The target is cingulin from Streptococcus, possibly a single domain of it.

Target sequence: MEKLDDLQRALRKKQLELEQLEDDYYNHSNSISEQFCELDSRRSELEALLQETYEATNYSLRQDDVINEESFHLMNQIIESFQIELDTEYDNERRNLLDLEEERKQTYVKERYAIEQTLEEIQKEKRQL

Starting minibinder: MSIREFFSALFRYEFYEYGSPEGLEEFIEEYFTEETYDEFIEDGKENGDEEVAKVLWRALKERLEER

This is the structural model for those sequences.
């Protein structure tokens, strides 16, 4: 009787731990998803900034008597290098988020397996009574 | 700070430090100074066109301030 009560309490405790693990993983997954959305939004805003800056610079250069073909070539090279740098920084941060997501998934799988093994052990002990 | 270094600082700010409206204002105040303008223009002279650098600076500043 006392042994069975102990096993039943241990079972309920591990079941609650499993539920908490699932809730924590769900919440973390949503948080990471939001960070991906935020990253994409920031990229889009910076790309719009670059395009608007290019258009404004291009218009102003066409108003200037001293501007020649070399000036437009230089402007295009500068804007292109900014786009490359933007892509690089975006890729770095996206990789960081993907690594975080994979780390959380691996931790979750490992912890879930450990809890499930403990639940199985408790059930086995209960059957032996 | 060269033109390229200036944009690198802006991109790192937006991607790594979480630009907020208040943070963007602080970036503008810190990085759109007379000293950075002079360095930006000198870089433009060294790369072949001072006027391109001036126009680019103005256009960038105006676009950032409108955000």

All structures and outcomes here are computed, so a prediction rather than an assay decides how each edit fared.

## Step 1: R4K+G19N

R4K+G19N came out ahead of the starting design in the prediction and became the reference, the design on which further edits were made. In binder helix 1, Arg4 had grazed target Phe82, whereas Lys4 grazed Ser81. Loop residue 19 lost its faint contact with target Arg42. These marginal contacts do not explain the gain, though packing also shifted elsewhere.

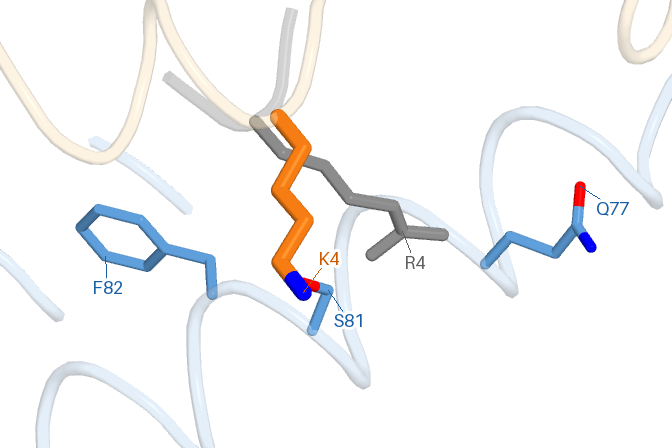
R4K near target Ser81 and Phe82, with the old side chain gray, the new one orange and target residues blue. Dashes in these pictures mark polar contacts in a single prediction; the discussion ignores those that don't recur across predictions.

## Step 2: R58I+R67D

The calculation disfavored R58I+R67D. The binder's Arg58, in helix 4, had brushed target Ser60, and its terminal Arg67 had formed a salt bridge with target Glu45. Aspartate might repel that glutamate, but the variant could not be placed reliably on the target.

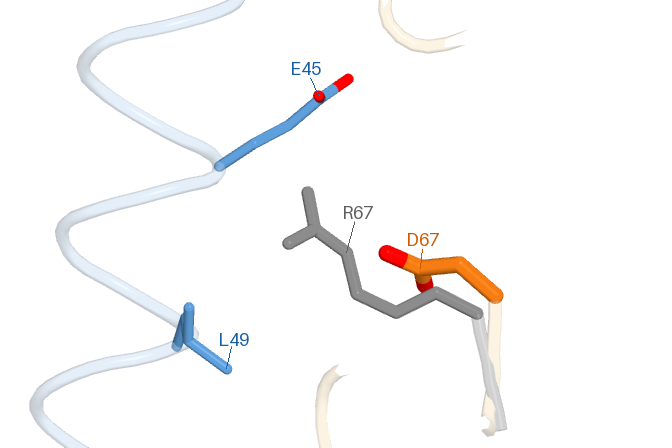
R67D with target Glu45 and Leu49.

## Step 3: R58G+L60I

Computed binding went down with R58G+L60I, both in helix 4. Gly58 lost touch with target Ser60, and Ile60 only skimmed target Thr53, against which leucine had rested. Looser packing or glycine's tendency to destabilize helices could have been responsible.

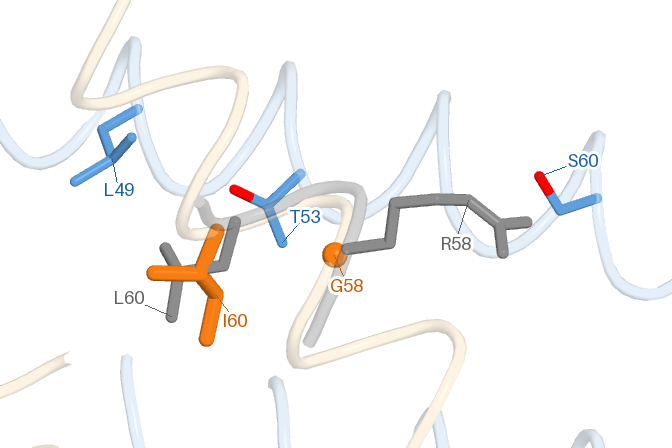
R58G+L60I with target Leu49, Thr53 and Ser60.

## Step 4: F11A+P21E

F11A+P21E was predicted to improve binding and was kept. In helix 1, Phe11 had lain against target Leu46, Phe82, Leu86 and Glu89, of which alanine retained only Glu89. Binder residues 4, 7 and 8 now packed against target Glu85, so removing the ring may have let the helix settle differently. Position 21, in helix 2, had no lasting target contact before or after, but could have contributed indirectly.

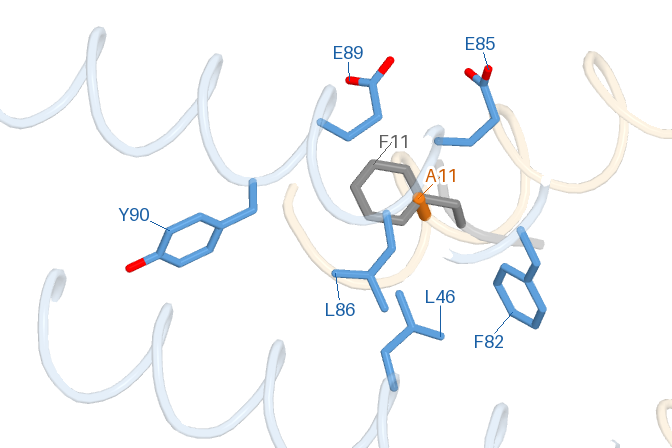
F11A with target Leu46, Phe82, Leu86 and Glu89.

## Step 5: F7A

On its own, F7A was favored by the calculation and joined the reference. Phe7, in helix 1, had covered target Ile78, Ser81, Phe82 and Glu85, and alanine kept the last two. Meanwhile, binder Phe6, Phe40 and Leu60 all reached target Phe82. The bulky ring had probably kept these neighbors from closing around it. The gain came even though binder Arg67 lost its salt bridge to target Glu45.

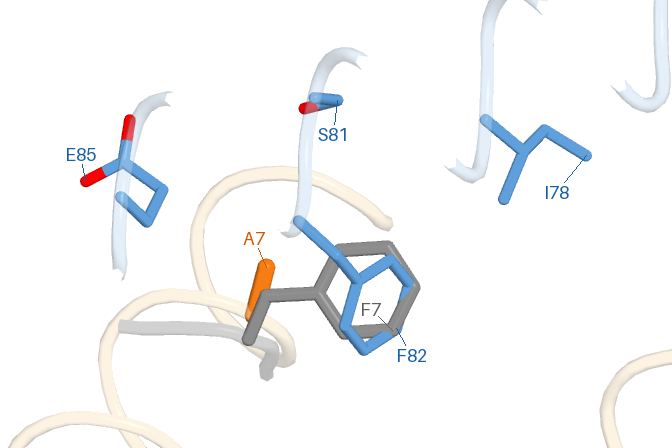
F7A with target Ile78, Ser81, Phe82 and Glu85.

## Step 6: L64I

L64I left computed binding about level and was not adopted. In helix 4, isoleucine sat more fully against target Leu49 than leucine had, but binder Leu60 lost its contact with that residue, suggesting an even trade.

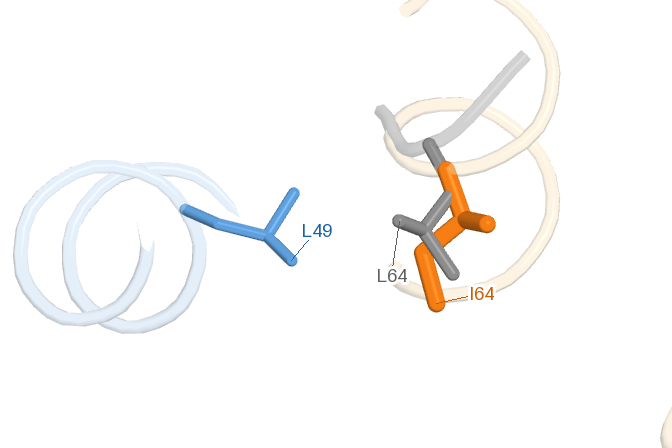
L64I with target Leu49.

## Step 7: S8R+Y18E

With S8R+Y18E, computed binding went up, giving a new reference. Arg8, in helix 1, preserved serine's packing against target Glu85 and added a salt bridge to it. In the loop, Glu18 lightly touched target Arg42, where tyrosine had made no stable contact. Binder Arg12 also paired with target Glu89, and binder Glu14 and Glu17 gained backbone hydrogen bonds to Arg42. Both new charges complemented their surroundings, so either may have helped.

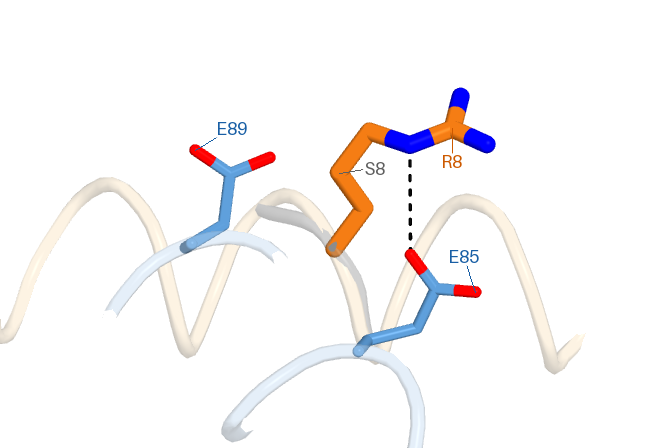
S8R with target Glu85 and Glu89.

## Step 8: A11V+R67K

A11V+R67K came out behind in the prediction. Valine added contacts with target Leu46, Glu85 and Leu86, but nearby binder residues 12, 14 and 15 each lost some packing, as if displaced. Lys67 lacked arginine's hydrogen bond to the backbone of target Glu45, another possible cost.

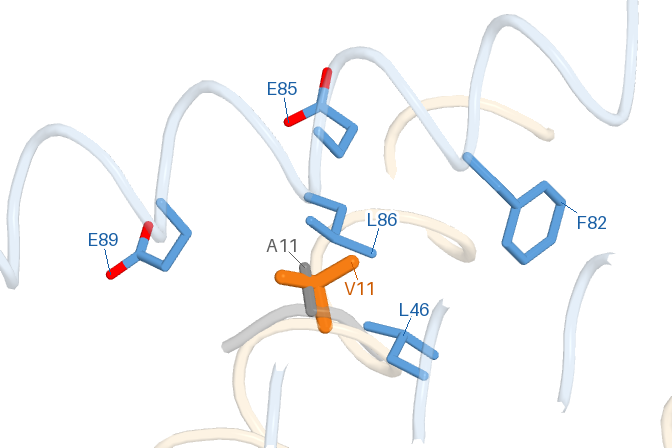
A11V with target Leu46, Glu85, Leu86 and Glu89.

## Step 9: G44M+L60F

The calculation strongly disfavored G44M+L60F. In helix 3, Met44 reached target Leu74 and Ile78, where glycine had only grazed Leu74. Phe60 kept target Phe82 but exchanged Leu49 for Leu50 and Thr53. Binder Phe40 and Leu56 lost contacts, so the added bulk may have disrupted an already close fit.

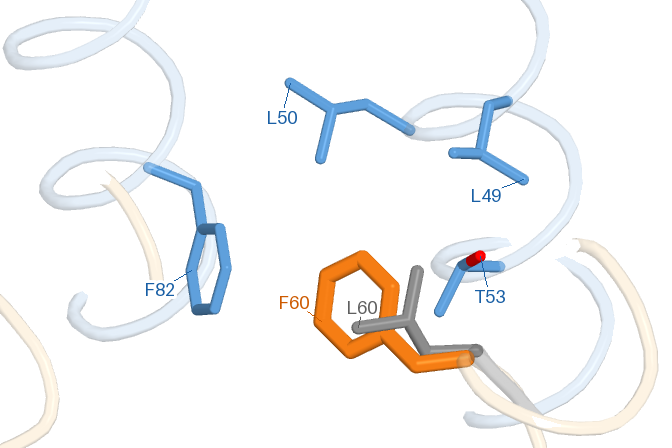
L60F with target Leu49, Leu50, Thr53 and Phe82.

## Step 10: F6L+E51Q

F6L+E51Q was predicted to impair binding. In helix 1, Leu6 still met target Phe82, and in helix 4, Gln51 removed a negative charge near target Asp64. The contacts give no clear reason for the loss, although leucine may suit Phe82 less well than an aromatic ring.

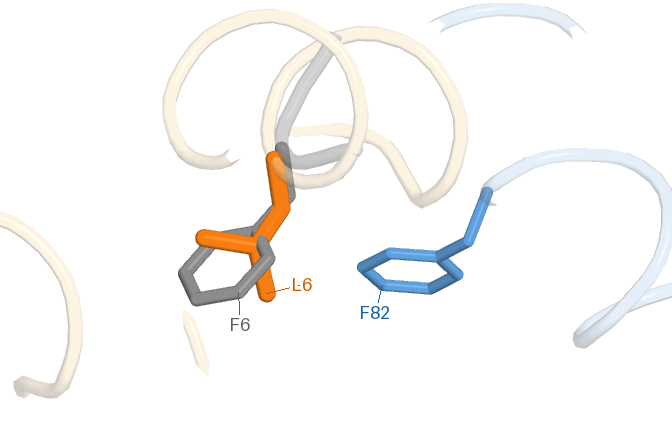
F6L with target Phe82.

## Step 11: A11D+R67E

Computed binding fell sharply with A11D+R67E, and no dependable bound arrangement emerged. Binder Ala11 had touched target Glu89, and binder Arg67 had bonded to the backbone of target Glu45. Placing acids beside these glutamates plausibly caused repulsion.

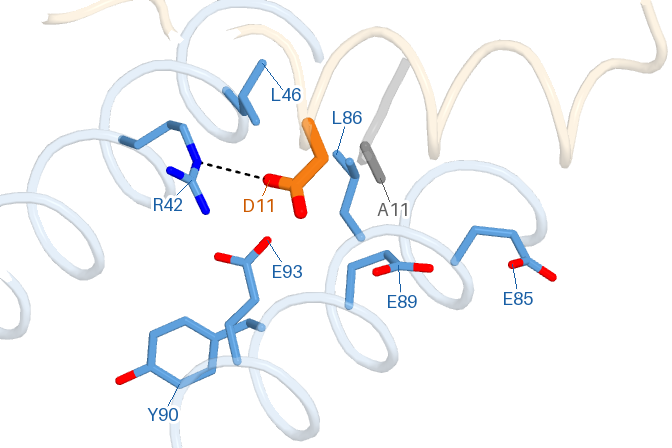
A11D with target Glu85, Leu86 and Glu89.

## Step 12: L56F

L56F made little difference to the prediction, so leucine stayed. The ring kept this helix 4 position's contacts with target Thr53, Ile78 and Ile79 and added Phe82. The site apparently tolerated a larger hydrophobic group without rewarding it.

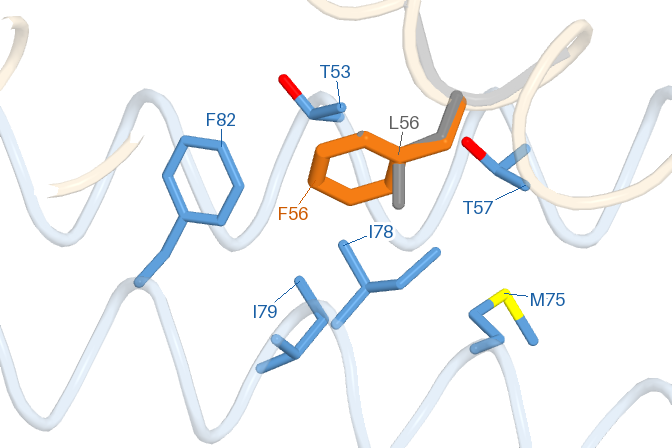
L56F with target Thr53, Ile78, Ile79 and Phe82.

## Step 13: E17S

The calculation was indifferent to E17S, and the reference stood. Both residues hydrogen-bonded to target Arg42 through the loop's backbone, which may be why the side chain mattered little.

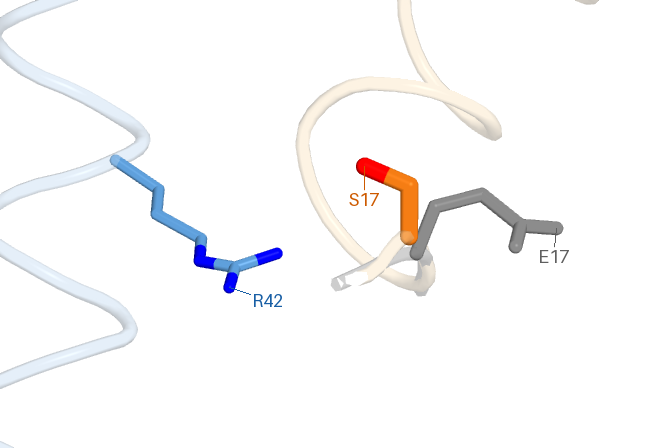
E17S with target Arg42.

## Step 14: A11K+E14R

A11K+E14R came out far behind in the prediction. In helix 1, Lys11 gained a salt bridge to target Glu85, and Arg14 turned a like-charge pairing with target Glu45 into another. However, binder Leu10 lost its packing against target Leu46 and Phe82. Accommodating the long side chains may have cost more than the charge pairs returned.

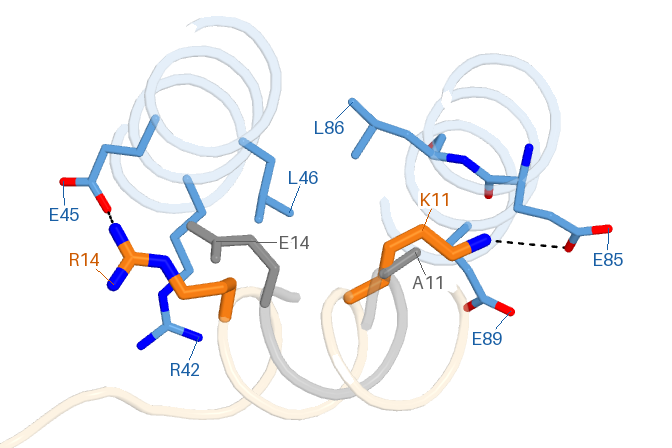
A11K+E14R with target Glu45, Leu46, Glu85 and Glu89.

## Step 15: L10F+A11I

L10F+A11I, both in helix 1, lowered computed binding. Phe10 kept target Phe82 but moved from Leu46 to Leu49, while Ile11 traded target Glu89 for Phe82, Glu85 and Leu86. Binder Lys4 and Ala7 lost hold of Glu85, again suggesting that bulk here unsettled the helix.

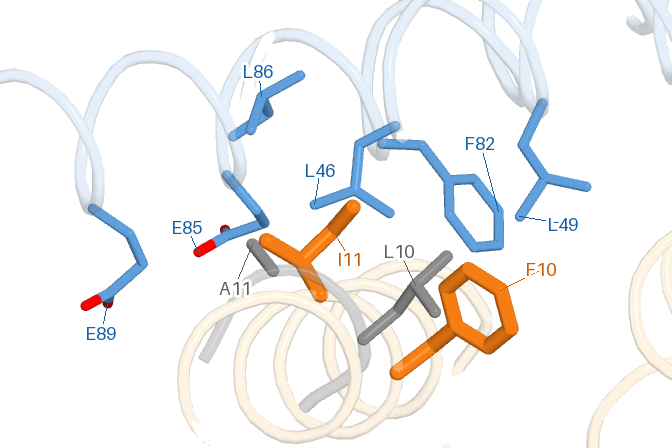
L10F+A11I with target Leu46, Leu49, Phe82 and Glu85.

## Step 16: K4R+G44S

K4R+G44S roughly tied with the reference in the prediction and was dropped. Arg4 formed a salt bridge with target Glu85, where lysine had simply packed, and Ser44 brushed target Leu74 as glycine had. Perhaps the bridge added little because binder Arg8 already paired with Glu85.

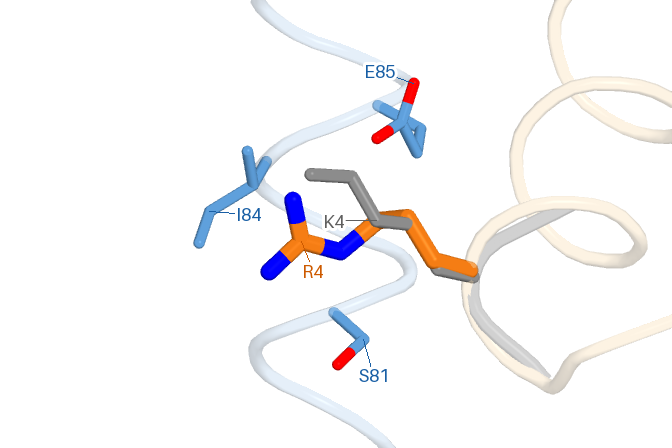
K4R with target Ser81 and Glu85.

## Step 17: K4L+Y16F

K4L+Y16F was disfavored by the calculation. Leu4 still lay against target Glu85 but offered no complementary charge. Further along helix 1, Phe16 still touched target Glu93 but lacked the hydroxyl for tyrosine's hydrogen bond to target Glu89. Either loss of polarity could have mattered on this acidic surface.

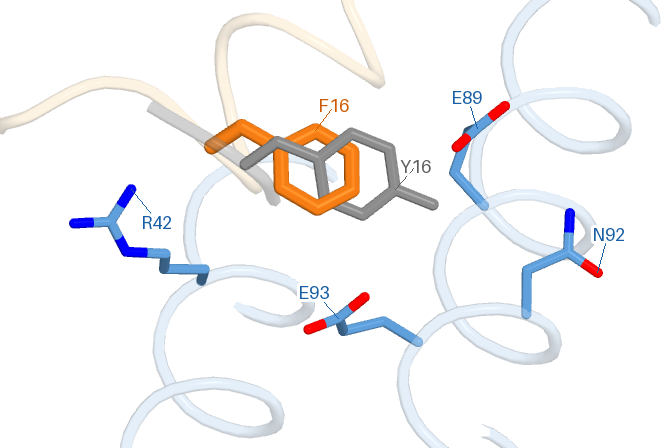
Y16F with target Glu89 and Glu93.

## Step 18: E14Y+F15N

The prediction put E14Y+F15N behind the reference. Tyr14 lay along target Glu45, Leu46 and Leu49, without glutamate's contacts to Arg42. Phe15 had nestled among target Leu39, Arg42, Arg43, Leu86, Glu89 and Tyr90, whereas asparagine reached only Arg42 and Glu89. Its new hydrogen bonds probably could not replace that broad packing.

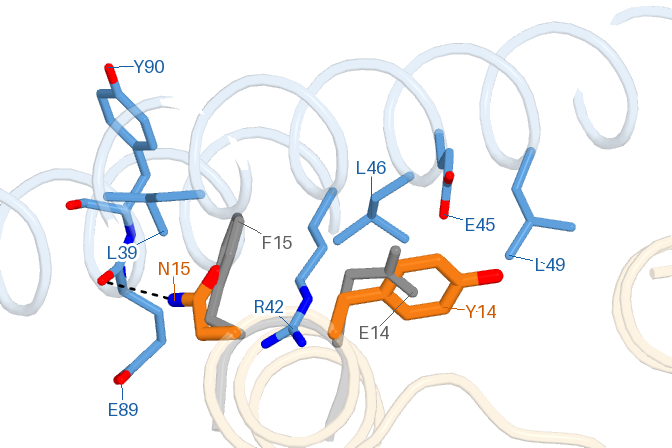
E14Y+F15N with target Leu39, Arg42, Leu46 and Glu89.

## Step 19: E14Y+S20L

E14Y+S20L was predicted to improve binding and was kept. Tyr14 removed the like charge beside target Glu45, packed along Glu45, Leu46 and Leu49, and preserved the backbone hydrogen bond to target Arg42. In helix 2, Leu20 leaned on Arg42, where serine had lacked a stable contact. The contrast with step 18 points to F15N as the likely liability there, although neither E14Y nor S20L was tested alone.

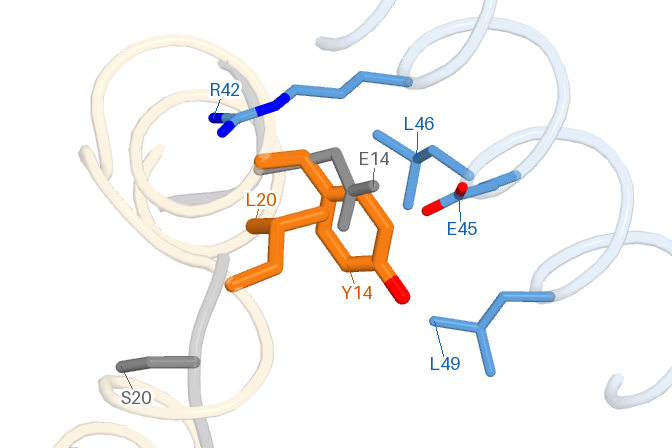
E14Y+S20L with target Arg42, Glu45, Leu46 and Leu49.

## The final design

The best design came from step 19 and stood far ahead of the start in the prediction. It carried R4K+F7A+S8R+F11A+E14Y+Y18E+G19N+S20L+P21E.

Final sequence: MSIKEFARALARYYFYEENLEEGLEEFIEEYFTEETYDEFIEDGKENGDEEVAKVLWRALKERLEER

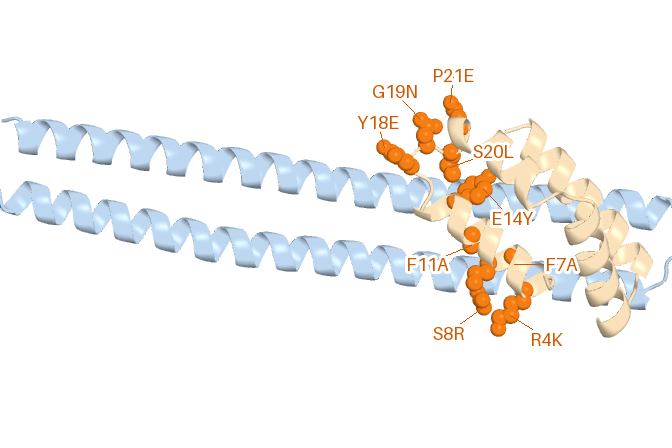
The final complex, with the target pale blue, the binder pale orange and side chains that differ from the start as orange spheres.

The predictions favor a binder that covers the target's hydrophobic surface without overfilling it. Binder Phe6, Leu10, Phe40 and Leu60 gathered around target Phe82, while binder Val52 and Leu56 covered target Leu74, Met75, Ile78 and Ile79. Aromatic rings at binder positions 14 and 15 suited the region around target Leu46. Alanine was favored at position 7 and probably at 11, where every larger replacement came out behind, though always alongside another edit.

At the polar edges, the favored designs set binder Arg8, Arg12 and the Tyr16 hydroxyl against target Glu85 and Glu89. They met target Arg42 with binder Leu20 and the backbone of residues 14, 17 and 18, and they retained binder Arg67.

The calculations, largely from paired edits, argue against acids at binder positions 11 and 67, added bulk at 44 and 60 together, and a small polar residue at 15. They also caution against gaining a salt bridge or extra contact at the expense of neighboring packing.